Biochemist: How does the starting design, a 67-residue minibinder, sit on 50S ribosomal protein L17 from Pseudomonadota?

Target: MKHNHKLSKISKKSSHRILMFRNMINSLIKYETIKTTLVKAKALRRLIEPIITKGKKNTLSNIRYIFNKLRNRINTKKIFKILSPFYNKRNGGYIKILKLGYRKNDNAHIALIKFTDR

Starting binder: HGPLTKEQREFLLAMRSFFSDLLQENLREAQERVANGIDVEANKAAIAETRKKMRLFVKYFGKALAQ

Computed backbone of the complex, before any changes:
């Protein structure tokens, strides 16, 4: 019973965090530039870089990985057809984070996250 | 083992649809390049590779969805 309760609690927090970052990563892919907190921008960079790298090859394993992360048909196609090919010669470094200062009401550090050279 | 949940089946069907569309699009583009004389040998190889992926795709999703 303790094992199941702990796993259920961890699963709910993980699912909420996964959904939040899925929405943000889909926005980043769609708009190629988004504004967020610096902490979230750094986390998004860690999530998007493996996606771009795997998107360079149309293997079944890579498509399953990316589709599972995005759950978005249009953005998954954009990875394989546009973004990953654009970075084909580059190994990592697909993302730039620009610090924009602090938000006045809660002092959160704000950043712009974008795809490099786009 | 175990039968697929509804959510697992729906995910596999969506992925099958996406992968089929991607491969068909790539095949059409490579065939068009060959027809226009653009990088003919490379695009002939891409056609063959894409058709091989389509056969493997049918086998994979056939097995995965039969559960």
């Amino acid at each position: 019973m303790k094992h199941n309760h702990k796993l259920s609690k961890i699963s709910k927090k993980s699912s909420h965090r996964i959904l939040m970052f899925r929405n943000m990563i889909n926005s980043l892919i769609k708009y190629e530039t988004i504004k967020t907190t610096l902490v979230k921008a750094k986390a998004l960079r860690r999530l998007i870089e493996p996606i771009i790298t795997k998107g360079k090859k149309n293997t079944l394993s890579n498509i399953r990985y990316i589709f599972n992360k995005l759950r978005n048909r249009i953005n998954t196609k954009k990875i394989f057809k546009i973004l990953s090919p654009f970075y084909n010669k580059r190994n990592g470094g697909y993302i730039k984070i620009l610090k924009l200062g602090y938000r006045k009401n809660d002092n959160a550090h704000i950043a712009l996250i974008k795809f490099t050279d786009r | 083992h175990g039968p697929l949940t509804k959510e697992q089946r729906e995910f596999l069907l969506a992925m099958r649809s996406f992968f089929s569309d991607l491969l068909q699009e790539n095949l059409r583009e490579a065939q068009e390049r060959v027809a226009n004389g653009i990088d003919v040998e490379a695009n002939k190889a891409a056609i063959a590779e894409t058709r091989k992926k389509m056969r493997l795709f049918v086998k994979y999703f056939g097995k995965a969805l039969a559960q």

Structural biologist: Mostly through helix 1. Its F11, A14, M15 and F18 gather around target F67, while D21, E25 and E29 form salt bridges with target R73, K77 and K81. Helix 2 rests Y60 and F61 against target L60. All structures here are computed, and each outcome reflects a prediction model's score for the interface, not a measurement.

Biochemist: With that design as the template, what does F18->W do?

Structural biologist: Predicted affinity falls sharply. Binder F18 nestles among target I63, F67, R73, T76, K77 and F80, whereas the tryptophan variant cannot be placed reliably. The larger ring probably doesn't fit.

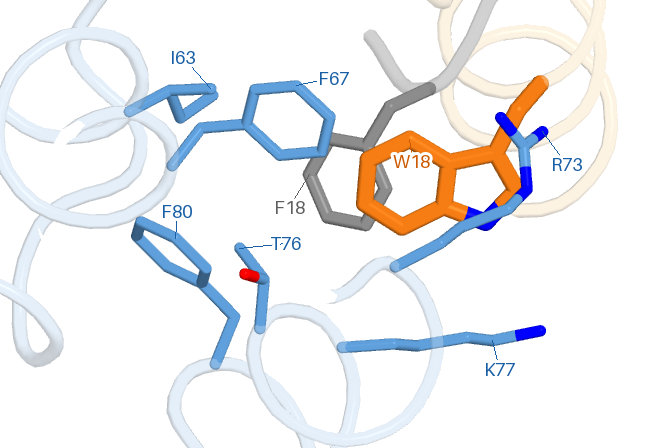
F18->W laid onto the template's pose near target I63, F67 and F80, with the old side chain gray, the new one orange and target residues blue. These views use one predicted model apiece and draw its polar contacts as dashes; the text goes by what most predictions agree on, which may be fewer bonds.

Biochemist: And F61->W, on helix 2?

Structural biologist: It comes out behind in the prediction. The phenylalanine leans on target L60; with tryptophan the docking is uncertain, perhaps because of the added bulk.

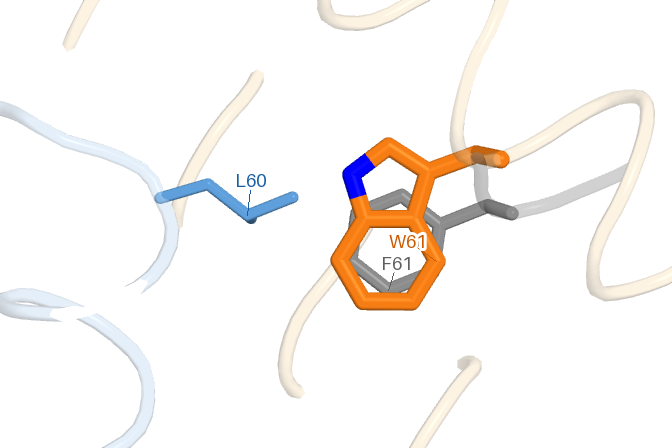
F61->W beside target L60.

Biochemist: What about F11->T?

Structural biologist: Computed binding goes down. Binder F11 lies against target F67, N68 and R71, and the variant has no dependable placement. A short, branched threonine probably cannot cover that patch.

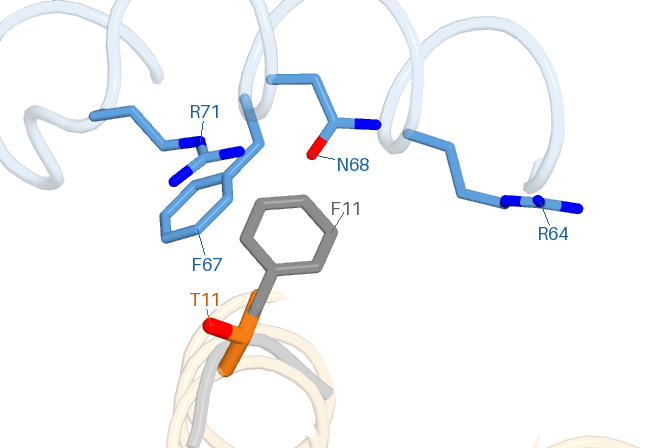
F11->T with target R64, F67, N68 and R71.

Biochemist: Would F11->D behave differently?

Structural biologist: It too is inferior by the score, and its docking is unresolved. Aspartate could in principle pair with target R71, but both mutations suggest that this spot prefers a broad nonpolar face.

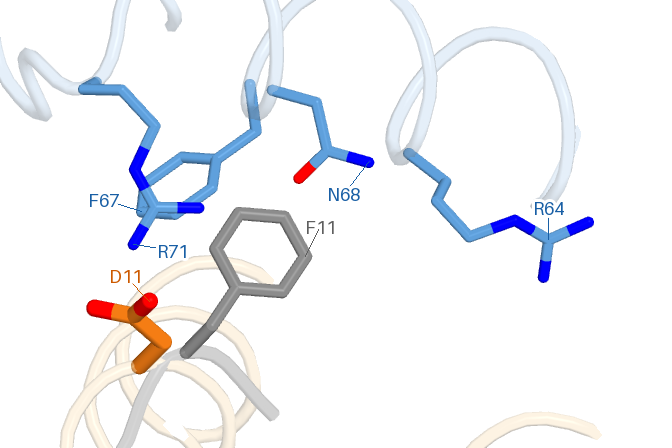
F11->D with target R64, F67, N68 and R71.

Biochemist: How does the charge reversal D21->K fare?

Structural biologist: Predicted affinity falls. The mutation removes the acid that pairs with target R73, and no convincing arrangement emerges. Repulsion between lysine and arginine is a plausible cause.

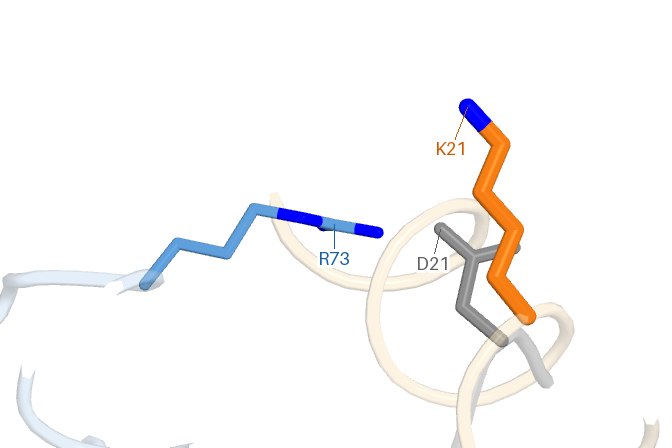
D21->K laid onto the template's pose beside target R73.

Biochemist: What happens with K53->Q?

Structural biologist: Computed binding goes up a great deal, and this variant becomes the template. On helix 2, the lysine only grazed target N58. Glutamine rests against target T59 and hydrogen-bonds to the backbone of L60, so a neutral amide seems to suit this junction of loop and helix. Binder N26 also gains a hydrogen bond to target N58, and binder Y60 settles against target R64. Binder S17 loses its backbone hydrogen bond to target R73, and binder F61 eases off target L60.

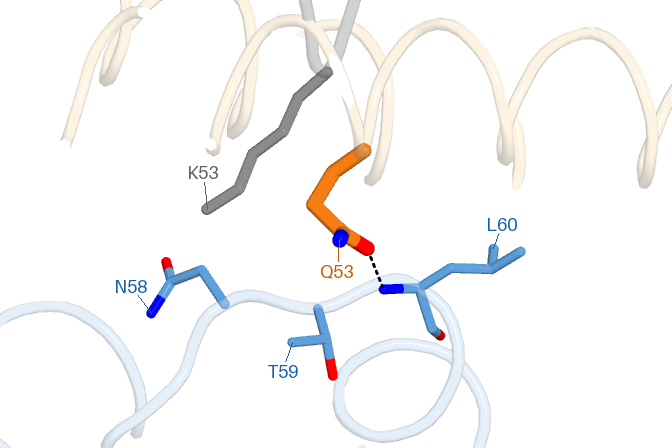
K53->Q with target N58, T59 and L60.

Biochemist: On that template, what does M15->Y give?

Structural biologist: A variant far behind in the prediction. Methionine touched target R64 and F67; tyrosine keeps only F67. The binder shifts, bringing its F11 and F19 onto target R64, while its F18 leaves target I63 and its D21 loses the salt bridge. The rigid ring may be too large for this space.

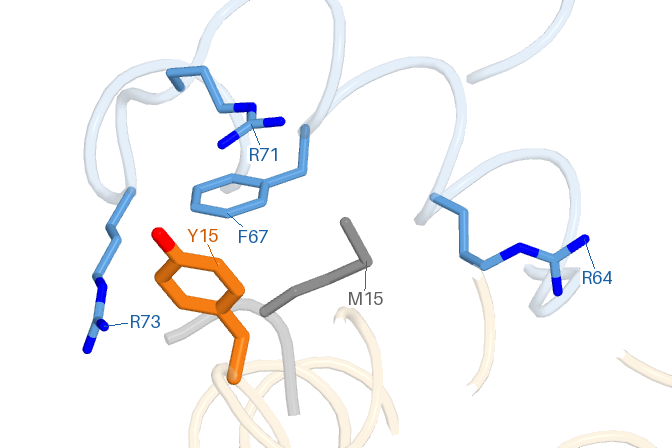
M15->Y with target R64, F67, R71 and R73.

Biochemist: And F18->Y together with F57->Y?

Structural biologist: Predicted affinity falls steeply. Binder F18 was well enclosed and F57 just brushed target L60, but the double variant finds no trustworthy placement. Burying a hydroxyl at 18 could be costly, though this pair cannot separate the two effects.

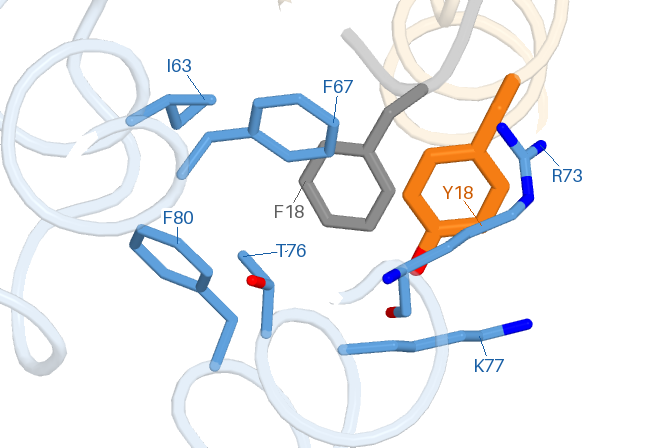
F18->Y laid onto the template's pose near target I63, F67 and F80.

Biochemist: How about Q53->S with F61->W?

Structural biologist: That pair is far inferior by the score, with no clear binding mode. Serine may be too short to reach target T59 and the L60 backbone as glutamine did. Binder F61 hardly meets the target in this template, but tryptophan there was unfavorable earlier, so both may contribute.

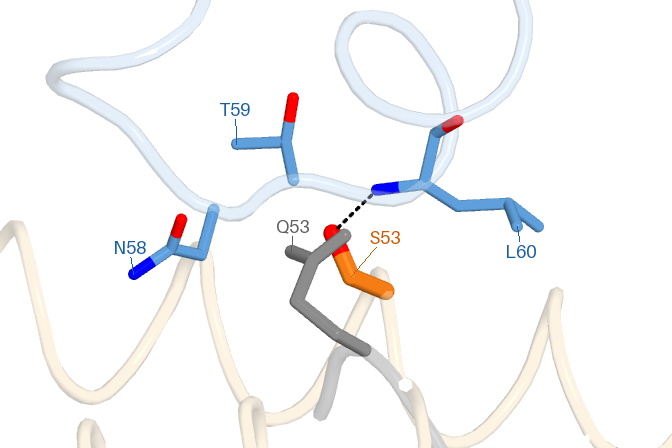
Q53->S with target N58, T59 and L60.

Biochemist: What does Y60->Q do?

Structural biologist: Computed binding goes down heavily. Binder Y60 lies across target L60 and R64 and hydrogen-bonds to that arginine; with glutamine, the binder's position is in doubt. An amide can still form hydrogen bonds, so the ring's surface and reach probably matter.

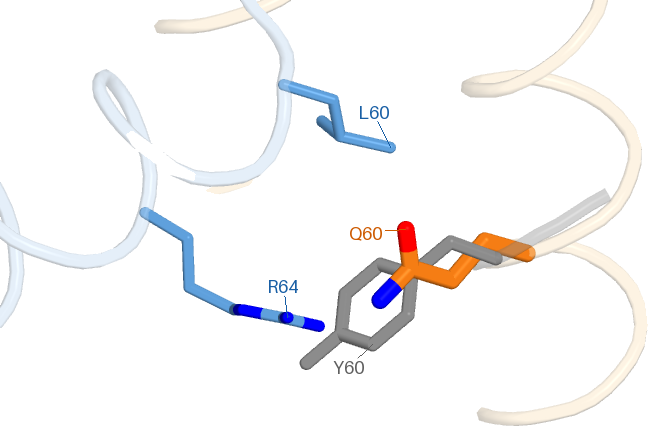
Y60->Q with target L60 and R64.

Biochemist: And F57->A?

Structural biologist: Predicted affinity rises sharply, so the template now carries A57 alongside Q53. The contacts don't explain it: either side chain only skims target L60, and binder N26 loses its hydrogen bond to target N58. Removing bulk might let helix 2 sit more comfortably.

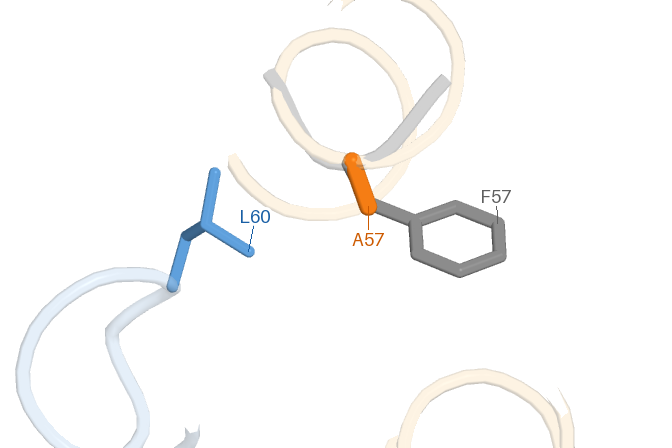
F57->A beside target L60.

Biochemist: Back on helix 1, what about A14->V?

Structural biologist: The prediction puts it behind. Both side chains touch target F67. Binder N26 regains its bond to target N58, but binder S17 loses its hydrogen bond to target R73. Valine may crowd this close approach, and it generally suits helices less than alanine.

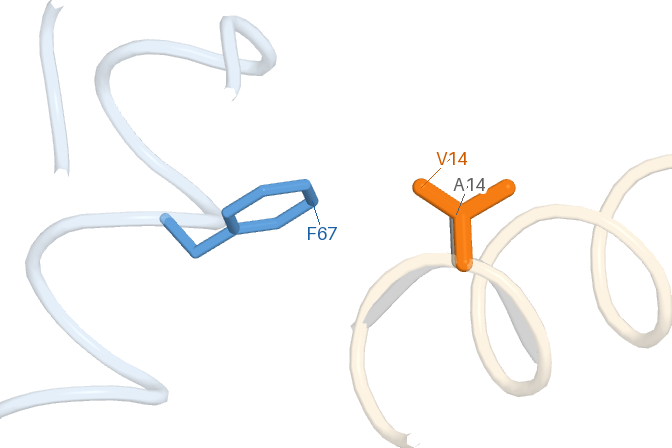
A14->V beside target F67.

Biochemist: What does F18->Y do alone?

Structural biologist: Computed binding goes down by a wide margin. Phenylalanine fills the hollow lined by target I63, F67 and F80, and one added hydroxyl leaves the docking unsettled. The site seems to lack either room or a partner for it.

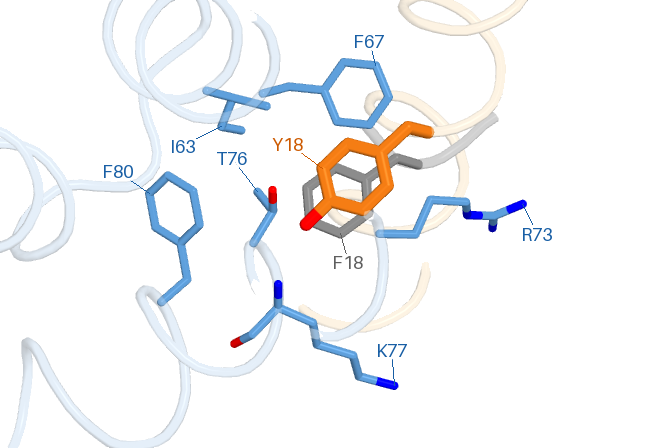
F18->Y among target I63, F67, T76 and F80.

Biochemist: And M15->L combined with F19->A?

Structural biologist: The pair comes out ahead in the prediction, and both mutations join the template. Leucine keeps methionine's contacts with target R64 and F67 and adds I63. Binder F19 lay against target L60 and I63, while alanine scarcely reaches I63. Meanwhile binder L23 meets target I63, binder A57 meets target L60, and binder N26 bonds to target N58 again. The surfaces may nest more closely, but neither mutation can be credited alone.

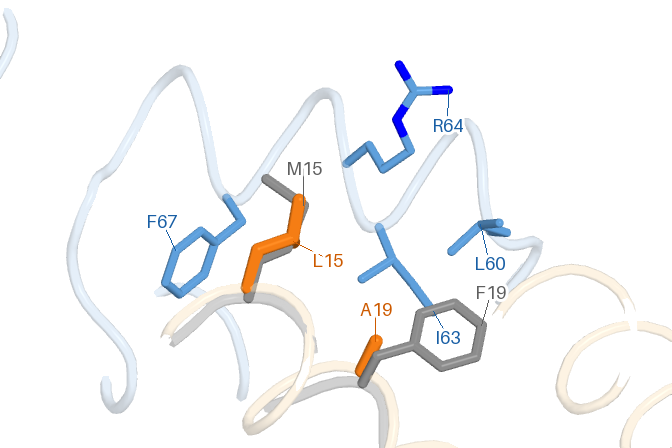
M15->L and F19->A with target L60, I63, R64 and F67.

Biochemist: How does F18->Q compare with that?

Structural biologist: By the score it is far inferior. The binder docks differently, with glutamine hydrogen-bonding to target K35 instead of occupying the hollow by F67. A polar amide is presumably a poor match for that greasy lining.

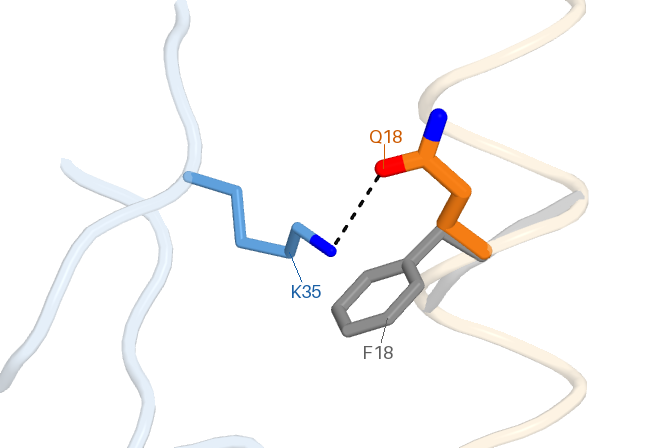
F18->Q near target K35, with the old binder laid onto the new pose.

Biochemist: What about Q53->S with Y60->E?

Structural biologist: Predicted affinity falls. Serine loses glutamine's hydrogen bond to the target backbone and makes only glancing contact. Glutamate still touches target L60, as binder F61 now does, but loses tyrosine's hold on target R64 despite its complementary charge. Either loss could be responsible.

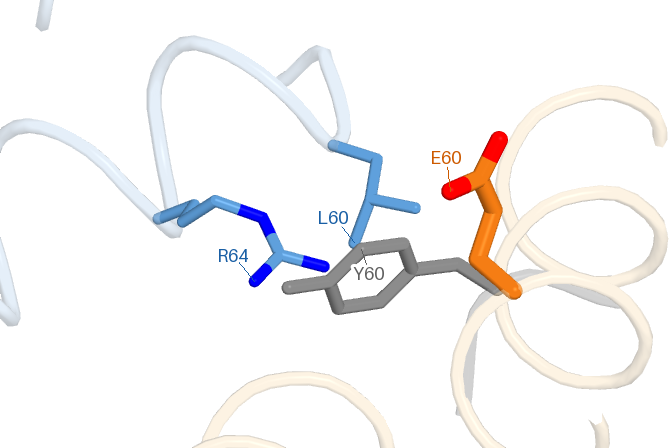
Y60->E with target L60 and R64.

Biochemist: And D21->Q?

Structural biologist: Computed binding is essentially unchanged, and the template keeps D21. The salt bridge to target R73 becomes a hydrogen bond, which suggests that a neutral polar partner is enough here.

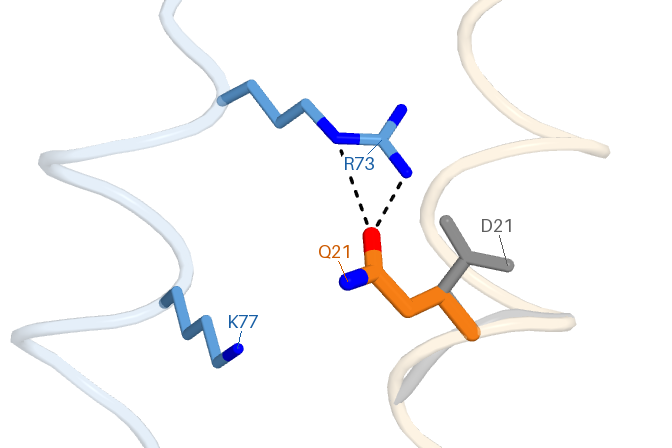
D21->Q with target R73 and K77.

Biochemist: Which design ranks highest overall?

Structural biologist: The one carrying M15->L, F19->A, K53->Q and F57->A. It comes out far ahead of the start in the prediction, with a confidently modelled interface.

Its sequence: HGPLTKEQREFLLALRSFASDLLQENLREAQERVANGIDVEANKAAIAETRKQMRLAVKYFGKALAQ

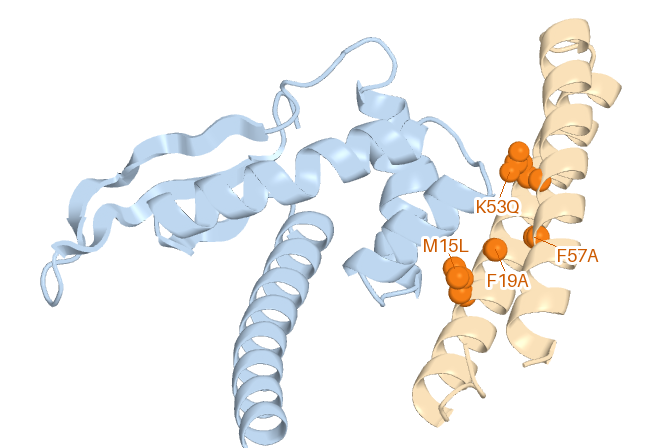
The whole final complex, with the target pale blue, the binder pale orange and side chains that differ from the start as orange spheres.

Biochemist: So what does this target want from a binder?

Structural biologist: The predictions favor a closely fitted nonpolar face on helix 1 around target I63 and F67: phenylalanine in the hollow at binder position 18, a broad ring at 11, a small residue at 14, and leucine at 15 paired with alanine at 19. Alongside, binder D21, E25 and E29 meet target R73, K77 and K81, though glutamine serves about as well at 21, and the other two are not varied.

On helix 2, they favor glutamine at 53 to reach the target backbone, alanine over phenylalanine at 57, and tyrosine at 60 against target L60 and R64. They disfavor a larger or more polar residue at binder position 18, small polar residues at 11, valine at 14, tyrosine at 15, lysine at 21, glutamine at 60 and tryptophan at 61.